# A minibinder for a DUF2948 domain-containing protein

The target is a DUF2948 domain-containing protein from a Paracoccaceae bacterium.

Target sequence: MTVVLKKQGRKINLKAETNEDLLIMATLTQDALIKITNVKWAKKKKRFLILMTRFCWELDDSVLSNIKNSQRTNSIMSFDTVLAVRSKGIDQYNTNIILSLLTIKFHDSINRGKEIELIFSGGGNIILSVECIDIILKDVSKKFQSTASSIPTHSVINSDD

Starting binder: DEEITIKLLSVTKEKDDNGVLVPVYLFDISTTRTSSSGRTRTTRRRVRIRNPNGNLRELLRRLFRLARRRR

Computed backbone of the complex, before any changes:
Amino acid sequence: MTVVLKKQGRKINLKAETNEDLLIMATLTQDALIKITNVKWAKKKKRFLILMTRFCWELDDSVLSNIKNSQRTNSIMSFDTVLAVRSKGIDQYNTNIILSLLTIKFHDSINRGKEIELIFSGGGNIILSVECIDIILKDVSKKFQSTASSIPTHSVINSDD
Amino acid sequence: DEEITIKLLSVTKEKDDNGVLVPVYLFDISTTRTSSSGRTRTTRRRVRIRNPNGNLRELLRRLFRLARRRR
């Protein structure tokens, strides 16, 4: 796992290549809010993209106890080597659905191969068939408090390059 | 500008004073500094973090605190 911290904001830019890396990334993204319309599969590029509002779990307890400090940031999570995408328990007809990420698991089985499972509170999941773990988590905004309009409405994802 | 790269090298288990196995995380922290003249300089250090209660959130807070400190 590689984390790049910039001087001005401690923005995360993190790559996961192993299951141990994925566990750390899953911890950083626990309780992240994801509007269903901010999930995109670029099938030809084998890339699955999520724009999320994540809680900044990595901040010190002293920062978290200060109610005026920002606690969330907008982040892009990018999965490469994605061969197939399926889902359960997600109402695709309601584009206003906001998913809350519970955890991310990796499965490697003889019968199904390598899969990354995104598990949401409320019981829904998204399952990615992958060639390997190749995931980037990148913070793309300043931190802000979760009590404001904390769900990102800006869908500027430059995935059509 | 200053970039800090953190790499997880290993997760092992070590006995504490009571004989209980505790996860120990080994990280490599690299700091790259770019001067105003454009020269870059990279320093590296390794840190070991014991995680006796298995709380990954606490582990990450300690890790990022250590990575942020230059000394």

Every structure and binding change here is computed from modelled interfaces, not measured.

## The binder's helix and the strand beside it

We begin with Leu60 to Ala in the binder's helix, and the model predicts impaired binding. Leucine rests against the target's Ile24, Thr27 and Leu28; with alanine, the binder cannot be placed reliably. A lone methyl group probably leaves this largely hydrophobic patch underfilled.

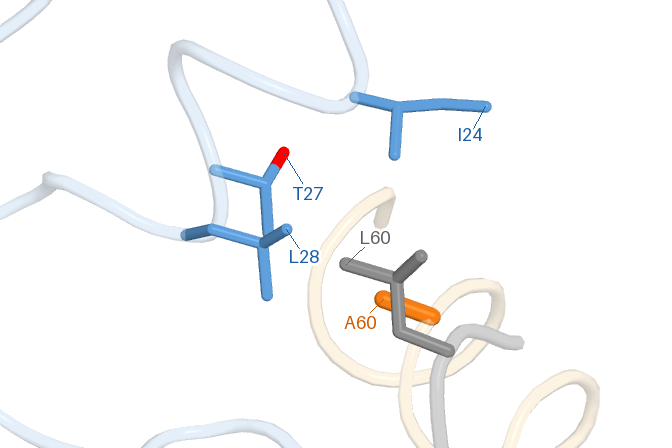
Leu60 to Ala beside target Ile24, Thr27 and Leu28, with the old side chain gray, the new one orange and target residues blue. Throughout, dashed lines are the polar contacts of just the one model drawn; the description keeps to bonds found in a majority of the models.

Once Phe27 to Met, Arg61 to Glu and Arg68 to Asn are introduced together, the predicted interaction weakens sharply. Phe27 only grazes target Met1, but the two arginines form salt bridges to target Asp61 and Asp60, respectively. The candidate has no dependable pose. Trading positive charge for negative near these acids could hurt, though we cannot separate the three substitutions.

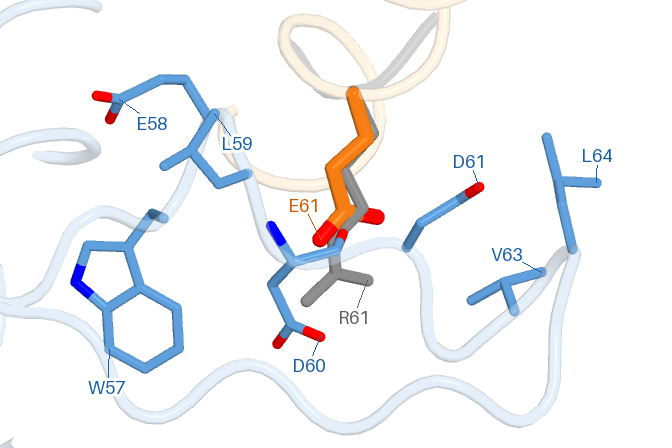
Arg61 to Glu, with target residues including Trp57, Glu58, Leu59, Asp60 and Asp61.

Leu60 to Val is expected to raise affinity greatly. Valine keeps target Thr27 and Leu28 and exchanges Ile24 for Glu58. The binder's Arg61 now leans against target Asp61, giving up a hydrogen bond to the target's Trp57 backbone. Perhaps valine lets the helix settle better than leucine while filling space that alanine cannot. This candidate becomes the template, the design on which we build.

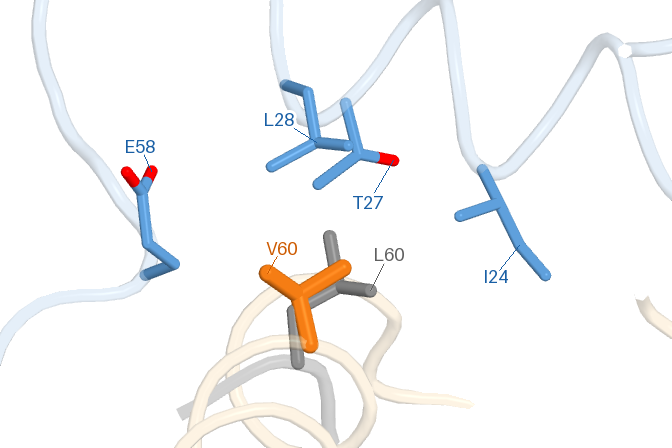
Leu60 to Val, with target Ile24, Thr27, Leu28 and Glu58.

For Phe64 to Trp, the model predicts weaker binding. Both rings lie against target Ile12 and Glu58, and tryptophan also reaches Val3. However, the binder's Arg68 loses its salt bridge to target Asp60, and Arg61 its packing with target Asp61. The larger ring may nudge the helix out of place.

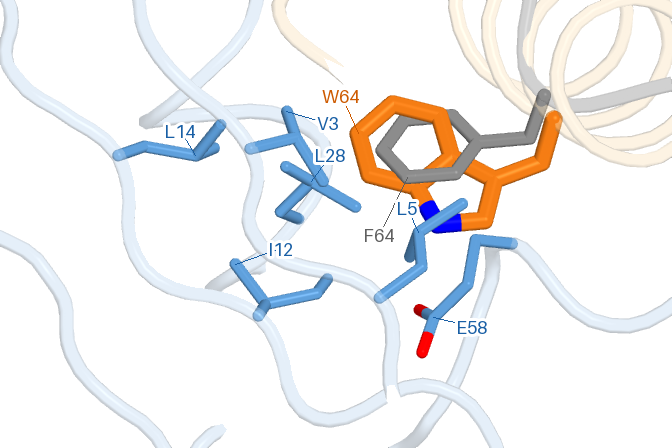
Phe64 to Trp, with target Val3, Leu5, Ile12, Leu14, Leu28 and Glu58.

With Val11 to Ile, Leu56 to Ala and Phe64 to Ala, the computed interaction becomes much weaker. In the template, Val11 meets target Glu20, Leu56 meets Leu23 and Thr27, and Phe64 meets Ile12 and Glu58. No convincing complex emerges, plausibly because the two alanines strip so much hydrophobic surface from the helix.

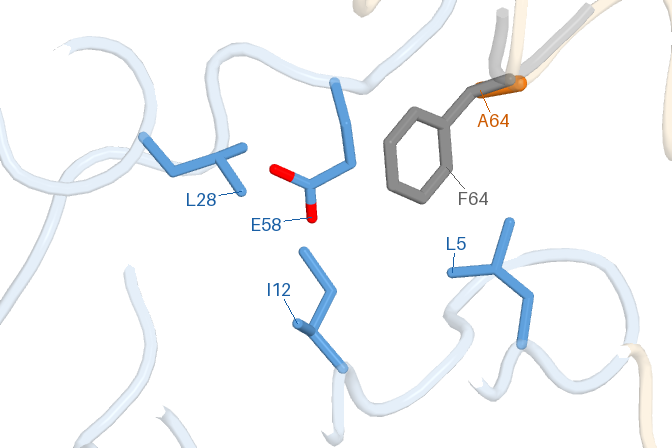
Phe64 to Ala, with target Leu5, Ile12, Leu28 and Glu58.

## The binder's strands

Phe27 to Met, now alone, is expected to lower affinity sharply. From the second strand, the template's phenylalanine presses against target Ile24. Methionine merely brushes it, and the binder's Leu56 loses touch with target Leu23. A flat, rigid ring seems to offer support that a flexible chain cannot.

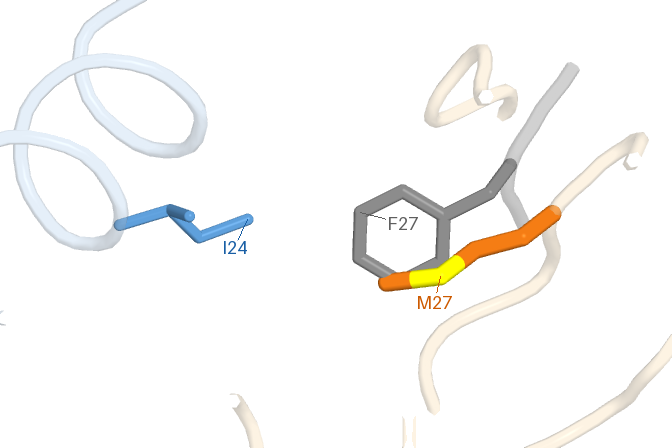
Phe27 to Met beside target Ile24.

For Thr5 to His, in the first strand, predicted binding is about the same. Threonine has no lasting partner, and histidine only skims target Thr2, Val3 and Val4, which suggests a peripheral position. Arg61's packing with target Asp61 and Arg68's bridge to target Asp60 disappear here too, so those losses alone probably don't explain the Trp64 result. We keep the template.

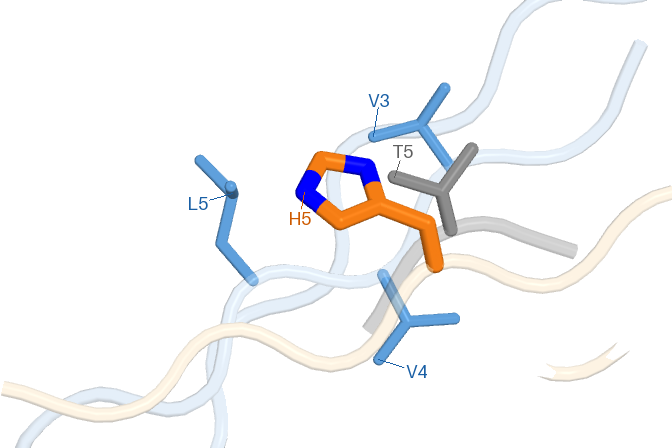
Thr5 to His near target Val3, Val4 and Leu5, with the old binder superposed on the new pose.

## Along the helix's binding face

Once Arg57 to Tyr is introduced, the modelled interaction weakens. Like arginine, tyrosine contacts target Thr27 and Trp57 and hydrogen-bonds to Gln30. The losses lie elsewhere: the binder's Leu56 parts from target Leu23, and Arg61 no longer nestles against target Asp61. The local contacts don't explain the decline.

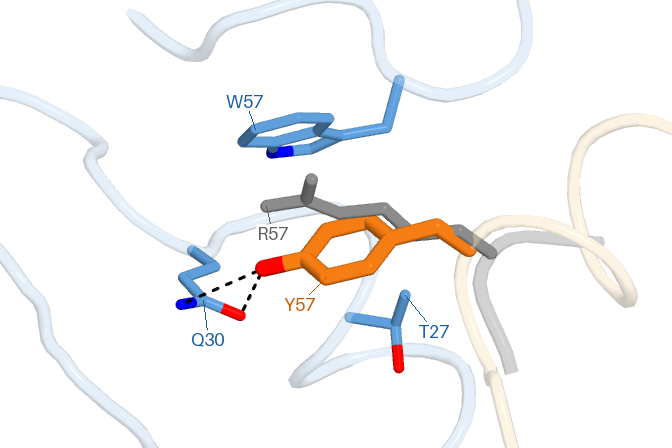
Arg57 to Tyr, with target Thr27, Gln30 and Trp57.

Ile6 to Ala, Arg61 to Lys and Ala67 to Leu together are expected to leave affinity roughly intact. Lysine preserves the salt bridge to target Asp61 and adds hydrogen bonds to the backbone of target Trp57 and Leu59, so it appears able to stand in for arginine. Ala6 and Leu67 make only glancing contacts. The template stays.

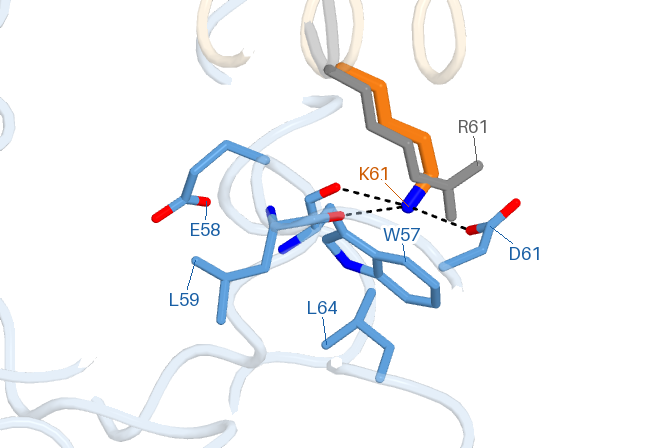
Arg61 to Lys, with target Trp57, Glu58, Leu59, Asp61 and Leu64.

For Arg57 to Leu with Val60 to Pro, the model predicts severely impaired binding and finds no trustworthy arrangement. Leucine cannot make arginine's hydrogen bond to target Gln30. Proline, lacking a backbone NH, may distort the helix just where valine meets target Thr27 and Leu28.

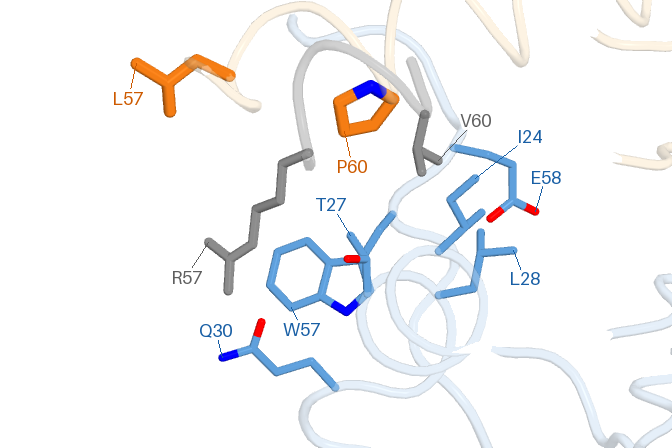
Val60 to Pro and Arg57 to Leu, superposed on the earlier design's pose, with target Ile24, Thr27, Leu28, Gln30, Trp57 and Glu58.

When Leu8 to Lys, Val11 to Asn and Arg57 to His come in together, the predicted interaction drops steeply. The template's Leu8 and Val11 both lie against target Glu20, while Arg57 reaches Gln30. The candidate's position is now uncertain. Even beside an acidic residue, nonpolar packing may matter more than a possible salt bridge, though His57 could share the blame.

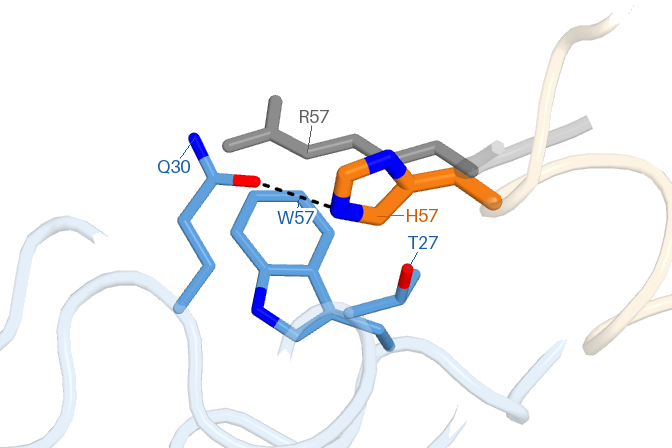
Arg57 to His, with target Thr27, Gln30 and Trp57.

Leu56 to Phe, Phe64 to Ala and Arg65 to Asn are expected to cut affinity heavily, and docking is again unresolved. This candidate puts a bulkier group where leucine meets target Leu23 and Thr27, removes the ring beside target Ile12, and drops the charge that pairs with target Asp60. Any of these could contribute.

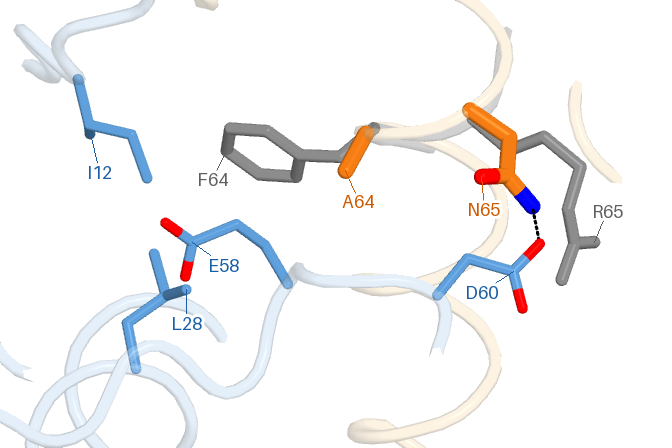
Phe64 to Ala and Arg65 to Asn, with target Ile12, Leu28, Glu58 and Asp60.

For Phe64 to Ile alone, the model predicts far weaker binding, with no well-defined complex. Isoleucine is hydrophobic too, but shorter and branched near the backbone, so it probably cannot cover target Ile12 and Glu58 as the ring does. Taken with tryptophan, this suggests a site sensitive to size and shape.

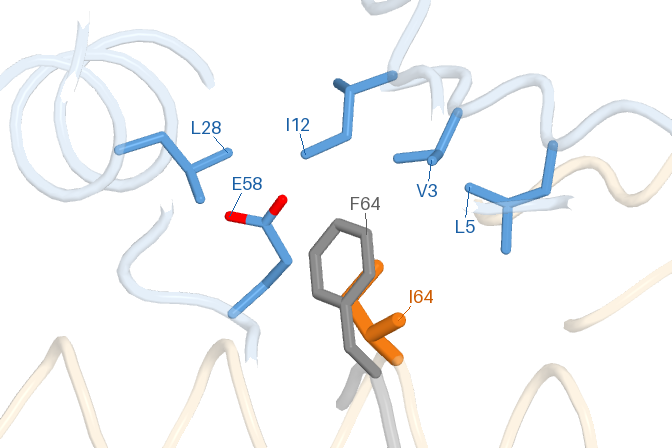
Phe64 to Ile, with target Val3, Leu5, Ile12, Leu28 and Glu58.

## Around the target's helix and acidic loop

Once Tyr25 to Trp and Glu58 to Ala are introduced, the predicted interaction strengthens. Tyrosine has no persistent target contact, whereas tryptophan spreads across target Glu20, Leu23 and Ile24. The binder's position 58 makes no stable contact either way. The broader ring is a plausible cause, but alanine might also steady the binder's helix. Both substitutions enter the template.

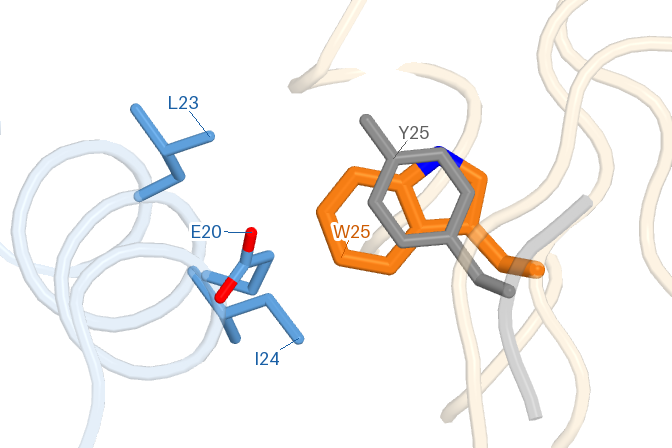
Tyr25 to Trp, with target Glu20, Leu23 and Ile24.

Arg57 to Phe is expected to leave affinity essentially unchanged. In this template, arginine hydrogen-bonds to target Gln30 and forms a salt bridge with Asp31. Phenylalanine gives up both but lies against target Thr27, Gln30 and Trp57, while the binder's Arg61 regains its hydrogen bond to the target's Trp57 backbone. These changes may offset each other. We retain arginine.

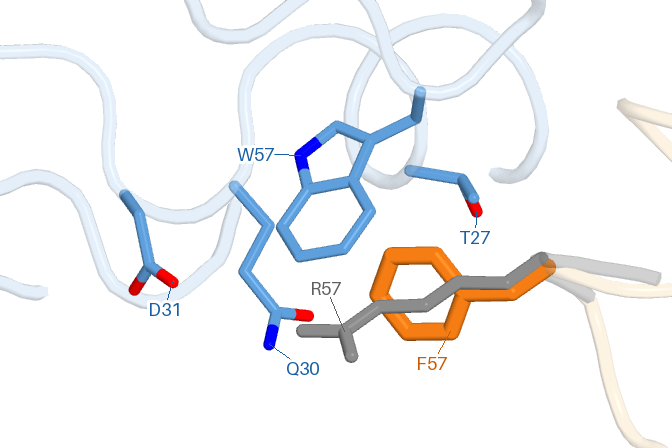
Arg57 to Phe, with target Thr27, Gln30, Asp31 and Trp57.

For Thr5 to Val, Leu56 to Met and Arg61 to His, the model predicts improved binding. Val5 remains marginal. Methionine keeps leucine's contacts with target Leu23 and Thr27 and adds Ile24, which the binder's Val60 now also reaches. Histidine replaces the salt bridge with hydrogen bonds to target Asp61 and the Asp60 backbone. Fuller packing and new polar contacts could both help, and all three substitutions are carried forward.

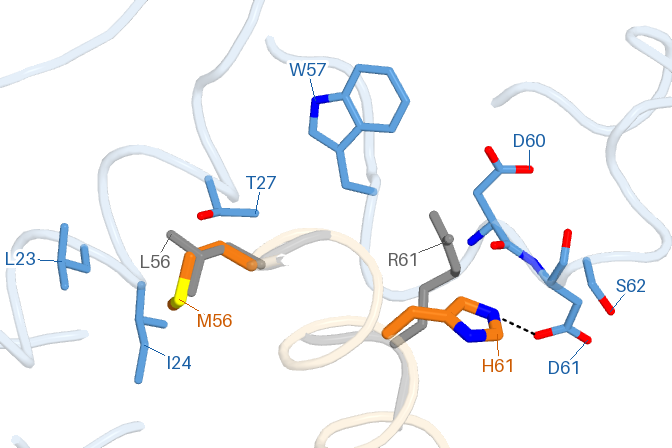
Arg61 to His and Leu56 to Met, with target Leu23, Ile24, Thr27, Trp57, Asp60, Asp61 and Ser62.

## The interface as a whole

That candidate is the best overall, predicted to bind far better than the starting design, with a confidently modelled interface.

Final binder: DEEIVIKLLSVTKEKDDNGVLVPVWLFDISTTRTSSSGRTRTTRRRVRIRNPNGNMRALVHRLFRLARRRR

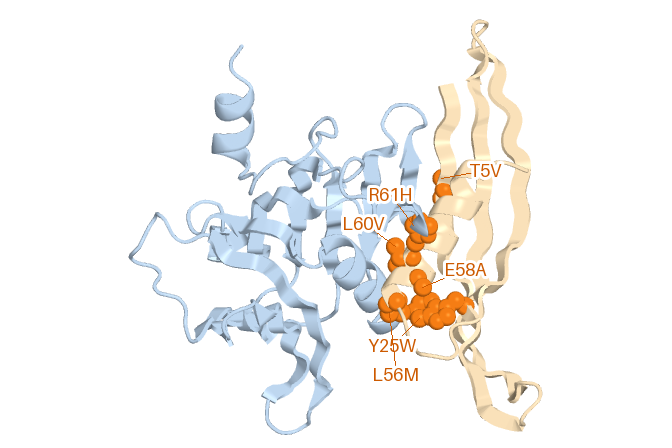
The final complex, with the target pale blue, the binder pale orange and side chains that differ from the start as orange spheres.

So what does this target want? The predictions favor close hydrophobic coverage of its helix from Glu20 to Leu28. The binder supplies this with compact Val60, flexible Met56, the rings of Trp25 and Phe27, and nonpolar Leu8 and Val11. Val60 and Phe27 have support from single substitutions; the others are tested only in combination. At binder position 64, phenylalanine is preferred, bridging target Val3, Leu5, Ile12, Leu28 and Glu58. The binder's first strand also pairs, backbone to backbone, with the target's N-terminal segment.

Near the target's acidic loop, the predictions favor hydrogen-bond donors and positive charge: His61, Arg65 and Arg68 in the final binder. Position 57, facing target Gln30 and Trp57, accepts arginine or phenylalanine, and position 5 appears tolerant.

The models argue against alanine at binder position 60, methionine at 27, tyrosine at 57, and isoleucine or tryptophan at 64. Proline at 60, glutamate at 61, alanine at 64 and polar residues at 8 and 11 also look best avoided, although that evidence comes only from combined substitutions.